User: What surface does this minibinder cover on its target, a low-complexity protein from Cyanobacteriota?
Target: MDSQDIYQRYCAGDRDFRGWDLSGINLSKINLSQADLSQANLSKARLSGANLSQVNLTQANLKSADLCDADLRGADLTDADLKSAFLLRAKLTDSKLEGTNLKWASLMQVTPSNIDLSKAIIGGTIMPLGYSSGY
Starting binder: PSKLLAKSPELEEAYEELLEIIKEVKKVVAKNPDMKEIFEINVKMLRDIIEYGEDPEIALEELEGIKENLERIKELTKIRNEEEEEKERNQ

Predicted starting complex, target first:
Amino acid sequence: MDSQDIYQRYCAGDRDFRGWDLSGINLSKINLSQADLSQANLSKARLSGANLSQVNLTQANLKSADLCDADLRGADLTDADLKSAFLLRAKLTDSKLEGTNLKWASLMQVTPSNIDLSKAIIGGTIMPLGYSSGY
Amino acid sequence: PSKLLAKSPELEEAYEELLEIIKEVKKVVAKNPDMKEIFEINVKMLRDIIEYGEDPEIALEELEGIKENLERIKELTKIRNEEEEEKERNQ
């Protein structure tokens, strides 16, 4: 499955990508807004600059994914695994982060800079202002 | 000299491995400001763990997290550098 196949399905109106194995795929700058990617495997996926606004990423595997500059506004990341993911300058306004694993993730320059991480799992996390969350 | 490293030969070996990885990744990120900034924060985290850490087993886990980040920084930076070079050739 490559990025062209996914984008063609999305343009045809398909929003259901639940549980798909998309590990390592290059989805840079793709528009998948409002798609259902719950439980998808996106480990090591390249999603830089992607429009993932209002996507369902509940329980998705995003370990080590490149989400730099991604639009995740309103996305549901409940229980998603973003261990070691890169979210430099990602937009996270109104996203749901309950139970989200952000250990070792880089949230540098994400918006909003005062994002509430109290219900997420952190440790070794680079915070929006560039300091580590501690261990 | 680090008191933490003196407590564990396994930790000392992991630290020395990371120093070599740091040298390699530093060269790769040199011309990528975003990845260089993330790299430098990871190096600072390593330094803080070694200087202020008290439990070698916890430190070993933390060094493994840093190692994973540095290897991914290297991989992503190489991809981004190649993409930037291609864009410049295509104007």
């Amino acid at each position: 499955m490559d990025s062209q196949d996914i984008y063609q399905r999305y343009c045809a109106g398909d929003r259901d990508f639940r549980g798909w194995d998309l590990s390592g795929i290059n989805l840079s700058k793709i528009n998948l807004s409002q798609a259902d990617l719950s439980q998808a495997n996106l480990s090591k996926a390249r999603l830089s600059g992607a429009n993932l606004s209002q996507v369902n990423l509940t329980q998705a595997n995003l370990k080590s994914a490149d989400l730099c500059d991604a639009d995740l506004r309103g996305a549901d990341l409940t229980d998603a695994d973003l261990k070691s993911a890169f979210l430099l300058r990602a937009k996270l306004t109104d996203s749901k982060l309950e139970g989200t694993n952000l250990k070792w993730a880089s949230l540098m320059q994400v918006t909003p800079s005062n994002i509430d991480l109290s219900k997420a799992i952190i440790g070794g996390t680079i915070m929006p202002l560039g300091y580590s969350s501690g261990y | 000299p680090s008191k933490l490293l003196a407590k564990s030969p396994e930790l000392e070996e992991a630290y020395e491995e990371l120093l070599e990885i740091i040298k390699e990744v530093k060269k790769v990120v040199a011309k990528n400001p975003d990845m260089k900034e993330i790299f430098e924060i990871n190096v600072k985290m390593l330094r803080d763990i070694i200087e202020y850490g008290e439990d070698p087993e916890i430190a070993l886990e933390e060094l493994e997290g840093i190692k994973e980040n540095l290897e991914r920084i290297k991989e992503l930076t190489k991809i981004r550098n190649e993409e930037e070079e291609e864009k410049e050739r295509n104007q």

Advisor: It covers a stretch of neighbouring loops, using its third and fourth helices. The target presents hydrophobic Phe86, Trp104, Met108 and Ile126 there, flanked by charged Lys44, Arg46, Asp66 and Arg89. All structures and outcomes here come from computation, with no binding measured. Each design is compared with the baseline, the best binder so far.

User: What does I41Y do in the binder's third helix?

Advisor: Predicted binding stays about level. Ile41 rests against target Ile126 and Gly130. Tyrosine keeps both, reaches Met108 and hydrogen-bonds to the Gly130 backbone, but binder Ile38 loses target Leu88. The ring seems to fit without a net benefit.

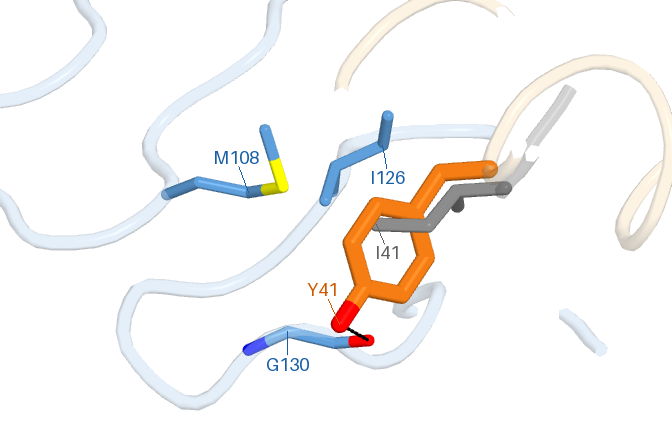
I41Y near target Met108, Ile126 and Gly130, with the old side chain gray, the new one orange and target residues blue. Each close-up shows one of several predicted models, with close polar atoms joined by dashes; the discussion ignores those that don't recur across predictions.

User: And E83T, in the fourth helix?

Advisor: It is predicted to impair binding. Glu83 forms a salt bridge with target Arg46, whereas short, uncharged threonine finds no lasting partner. Losing that charge pair probably explains the decline.

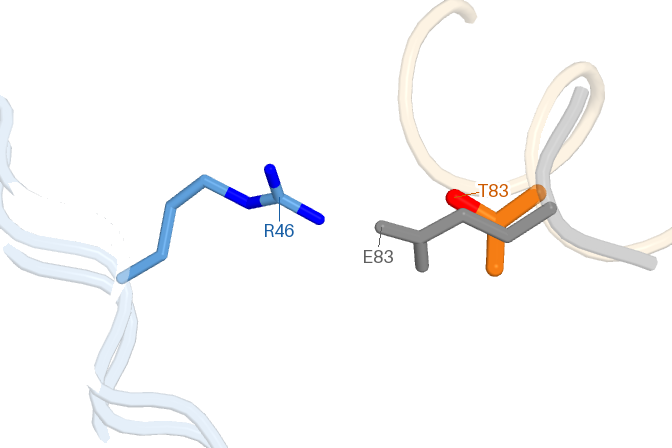
E83T beside target Arg46.

User: How does M45Q/R80Y fare?

Advisor: Binding is predicted to change little. Gln45 trades methionine's packing against target Trp104 and Ser132 for a hydrogen bond to Ser132. Tyr80 replaces the salt bridge to target Asp66 with a hydrogen bond and leans on Arg46. The new interactions may offset the lost ones.

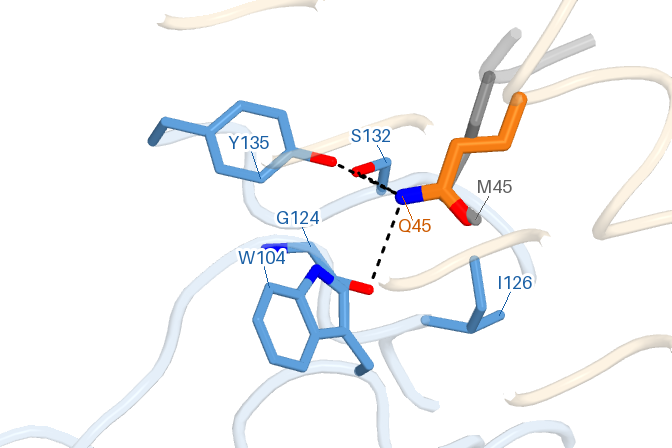
M45Q near target Trp104 and Ser132.

User: What about E62S/N69A?

Advisor: The pair is predicted to be roughly neutral. Ser62 keeps glutamate's contact with target Trp104 but loses Tyr135. Ala69 gives up hydrogen bonds to target Ser84 and the Trp104 backbone, suggesting that these add little, perhaps because water can satisfy the same groups.

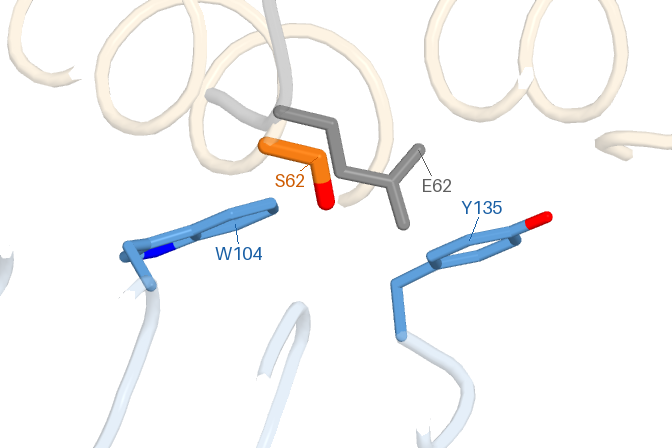
E62S near target Trp104 and Tyr135.

User: What happens with L76Y?

Advisor: It is predicted to impair binding severely. Leu76 lies against target Asp66 and Phe86. Tyrosine adds Ser64 and Ala65, including a hydrogen bond to the Ser64 backbone, but binder Arg72 loses its bond to the target's Lys44 backbone. The bulky ring may crowd that arginine, so extra contacts need not mean a better fit.

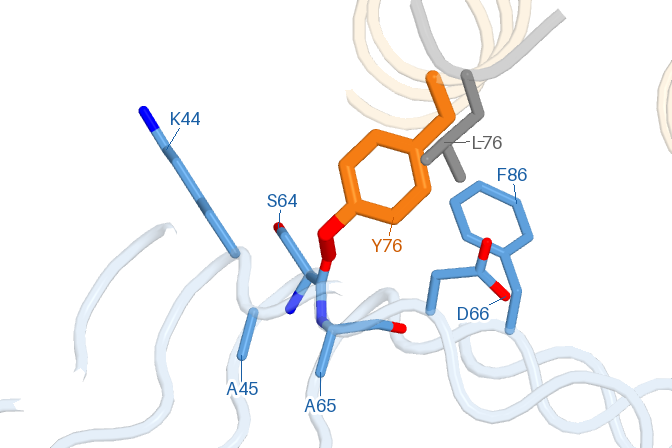
L76Y among target Lys44, Ser64, Ala65, Asp66 and Phe86.

User: And I49S/N69L?

Advisor: This design is predicted to improve binding and becomes the baseline. Ser49 lets go of target Tyr135, while Leu69 exchanges asparagine's hydrogen bonds for packing against target Ser84 and Phe86. Leucine plausibly covers the aromatic ring in a way alanine cannot, though neither mutation is assessed alone.

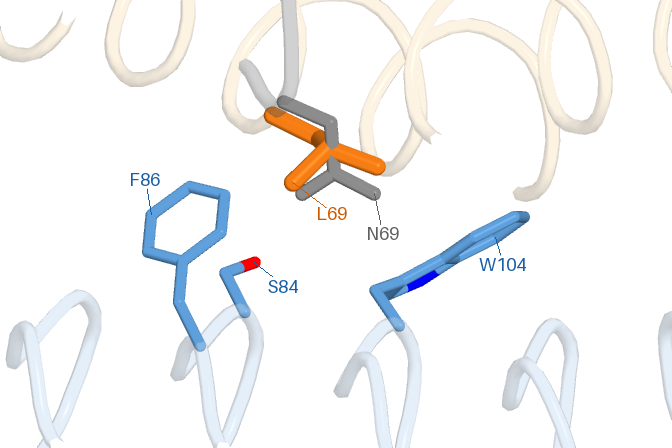
N69L near target Ser84, Phe86 and Trp104.

User: What does G65D do?

Advisor: It is predicted to improve binding, so it is carried forward. Gly65, in the fourth helix, only grazes target Trp104. Aspartate packs against that residue, hydrogen-bonds to it and forms a salt bridge with target Lys83, which binder Glu68 relinquishes. Engaging both residues from one position likely accounts for the gain.

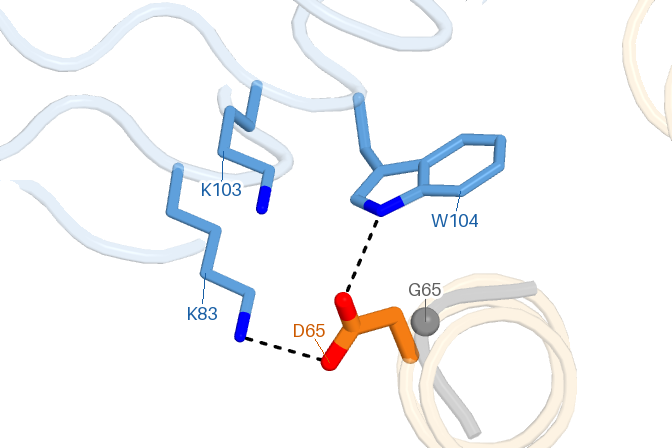
G65D near target Lys83 and Trp104.

User: How about I38L/N42Q?

Advisor: Together they are predicted to impair binding. Leu38 retains target Phe86 and Ser106 but swaps Ile126 for Met108. Gln42, like the asparagine, merely brushes target Trp104, Gly124 and Ile126. Altered packing at 38 is a possible cause, but the two effects aren't separated.

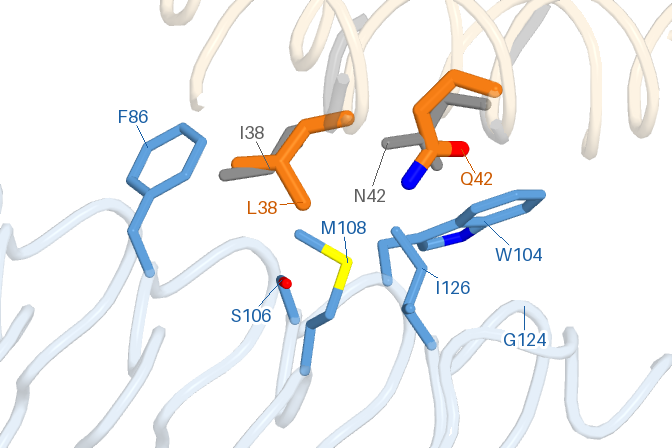
I38L/N42Q near target Phe86, Trp104, Met108 and Ile126.

User: What about S49G?

Advisor: The prediction shows essentially no change in binding. Ser49 has no persistent partner and glycine scarcely reaches target Tyr135, so there seems little to lose here.

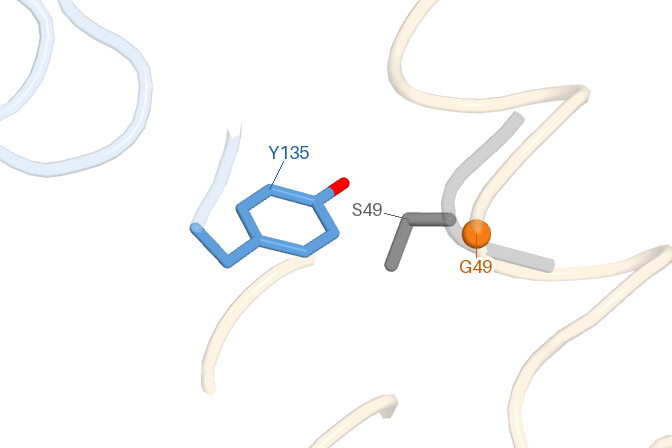
S49G beside target Tyr135.

User: And E62Q?

Advisor: Predicted binding holds steady. Glutamine sits against target Tyr135 just as glutamate does, suggesting that this contact needs no negative charge.

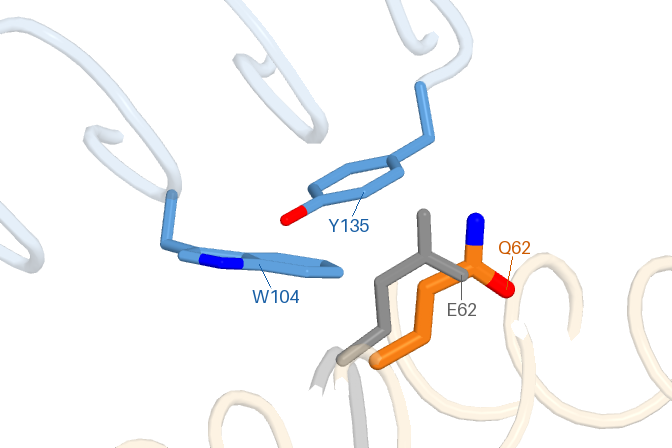
E62Q near target Trp104 and Tyr135.

User: What comes of M45Q/E75Q?

Advisor: It is predicted to leave binding much as it is. Position 45 goes from packing on target Gly124 to skimming Ser132, Gly134 and Tyr135. Gln75 drops glutamate's salt bridge with target Lys44, which therefore looks dispensable.

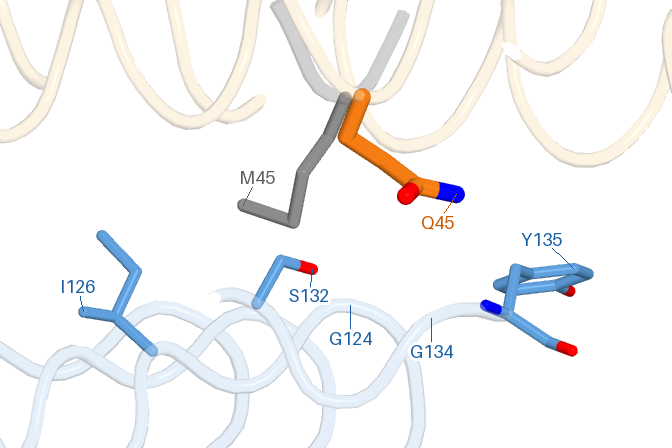
M45Q near target Gly124, Ser132, Gly134 and Tyr135.

User: How does R72M fare?

Advisor: The mutation is predicted to impair binding. Methionine preserves arginine's packing against target Lys44, Ser64 and Phe86, but cannot donate its hydrogen bonds to the Lys44 and Ser64 backbones. The polar tip of arginine appears to matter.

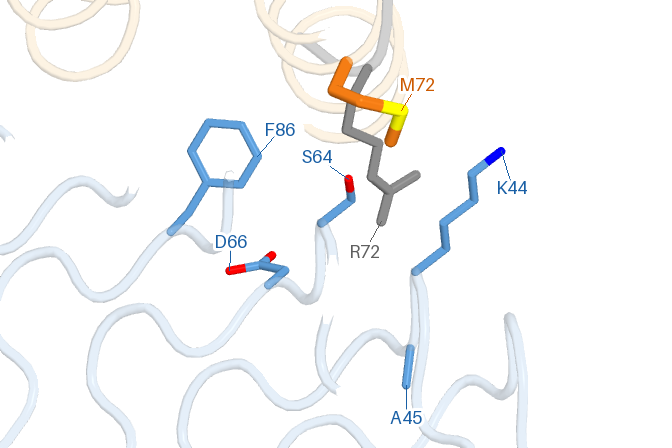
R72M near target Lys44, Ser64 and Phe86.

User: And I38M?

Advisor: This is predicted to impair binding. Methionine keeps target Phe86 and Ser106 but misses Ile126, as leucine does, and binder Met35 slips off Phe86. Isoleucine's compact, branched shape may suit this spot better than either replacement.

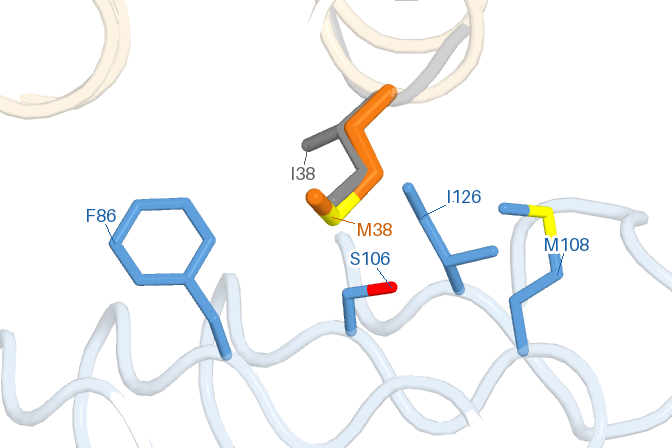
I38M near target Phe86, Ser106 and Ile126.

User: What does I41A/R80H do?

Advisor: The combination is predicted to impair binding. Ala41 still touches target Ile126, though with a smaller side chain. His80 loses arginine's salt bridge to target Asp66 and, unlike tyrosine, makes nothing lasting in its place. Either mutation could be responsible.

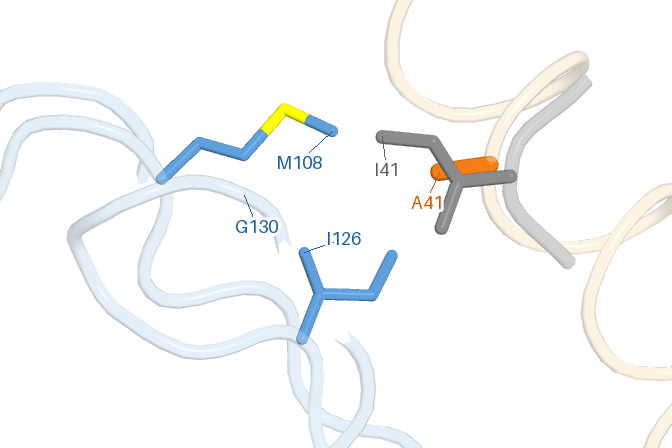
I41A near target Met108 and Ile126.

User: What about E37K/E62Q?

Advisor: Binding is predicted to be largely unaffected. Lys37 rests on target Met108 as glutamate does, and Gln62 keeps target Tyr135. The contact at 37 probably uses the side chain's carbon stem, which either charge supplies.

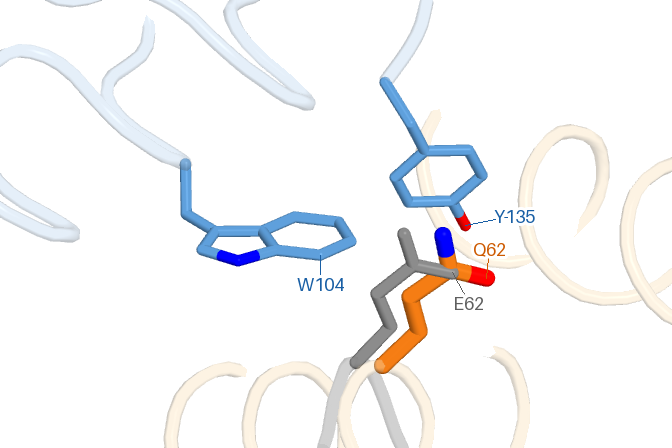
E62Q beside target Trp104 and Tyr135.

User: And R72N/E83A?

Advisor: These mutations are predicted to impair binding. Asn72 hydrogen-bonds to target Ser64 but no longer reaches Lys44 or Phe86, and Ala83 forfeits the salt bridge with target Arg46. Both may contribute, since single mutations at each position also fare worse.

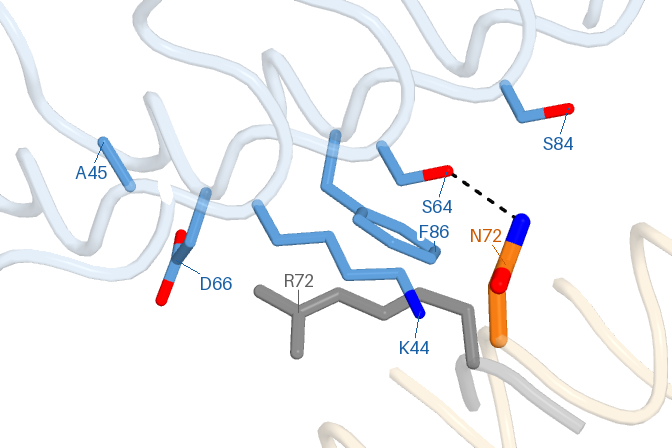
R72N near target Lys44, Ser64 and Phe86.

User: What happens with E62L?

Advisor: No real shift in binding is predicted. Leucine keeps target Tyr135 and adds Trp104, yet the extra hydrophobic contact brings no evident reward. This position appears tolerant of quite different side chains.

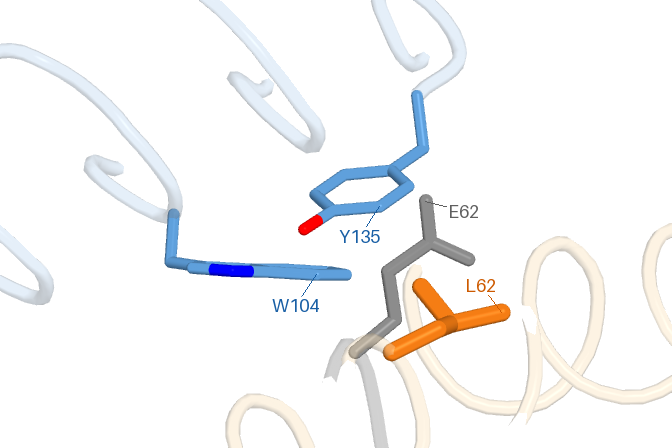
E62L near target Trp104 and Tyr135.

User: How about M35W/E37K?

Advisor: The design is predicted to improve binding and takes over as the baseline. Met35 touches target Phe86, while tryptophan's broad ring spans both Phe86 and Cys68. Lys37 stays on target Met108, and binder Ile38 and Ile79 pick up target Met108 and Arg46, respectively. Since E37K sits in an earlier neutral pair, Trp35 is the likelier contributor, though it isn't assessed alone.

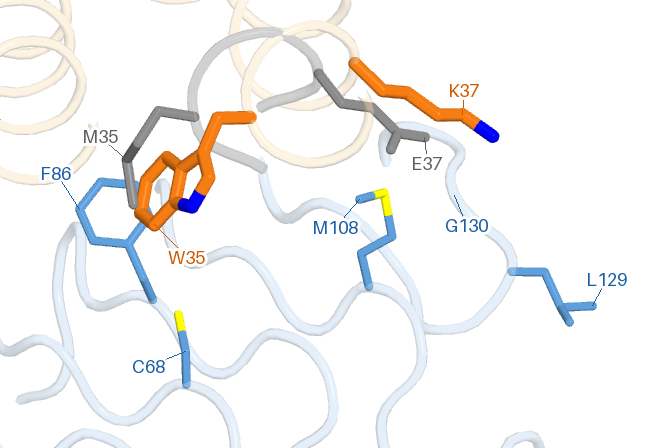
M35W/E37K near target Cys68, Phe86 and Met108.

User: And L76N?

Advisor: It is predicted to impair binding. Asparagine stays against target Asp66 but loses leucine's contact with Phe86. With tyrosine also unfavorable, this position seems to need a medium-sized hydrophobic side chain.

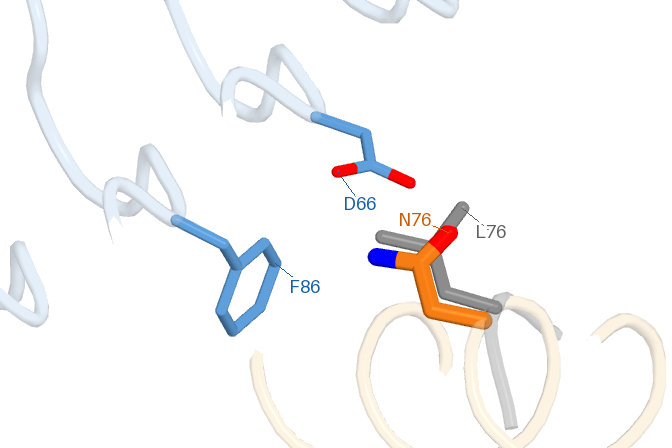
L76N near target Asp66 and Phe86.

User: Which design comes out best?

Advisor: The one carrying M35W/E37K/I49S/G65D/N69L. It is predicted to improve binding greatly over the start, and its interface is modelled with confidence.
Final binder: PSKLLAKSPELEEAYEELLEIIKEVKKVVAKNPDWKKIFEINVKMLRDSIEYGEDPEIALEELEDIKELLERIKELTKIRNEEEEEKERNQ

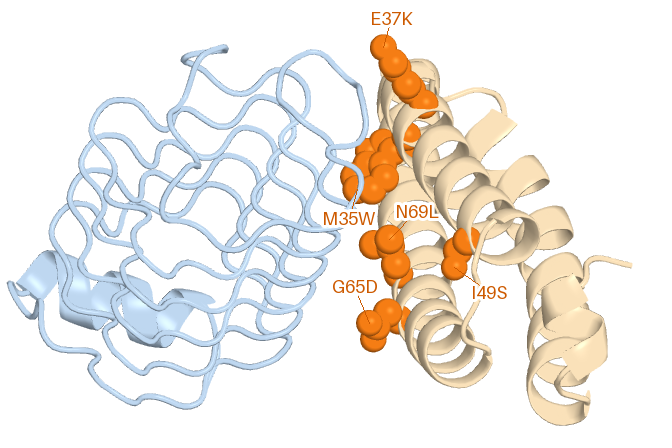
The final complex, with the target pale blue, the binder pale orange and side chains that differ from the start as orange spheres.

User: So what does this target want from a binder?

Advisor: The predictions favor hydrophobic cover around target Phe86, supplied by binder Trp35, Leu69, Ile73 and Leu76, with branched Ile38 against target Met108 and Ile126. They also favor well-placed polar partners: Asp65 for target Lys83 and Trp104, Arg72 for the target's Lys44 and Ser64 backbones, and Glu83 for target Arg46. Binder position 80 may need to engage target Asp66, as arginine and tyrosine both do. Binder positions 37, 45, 49, 62 and 75 look more forgiving.

The changes they disfavor are a bulky ring or small polar residue at 76, replacing isoleucine at 38, losing arginine's reach and hydrogen bonds at 72, and removing the negative charge at 83.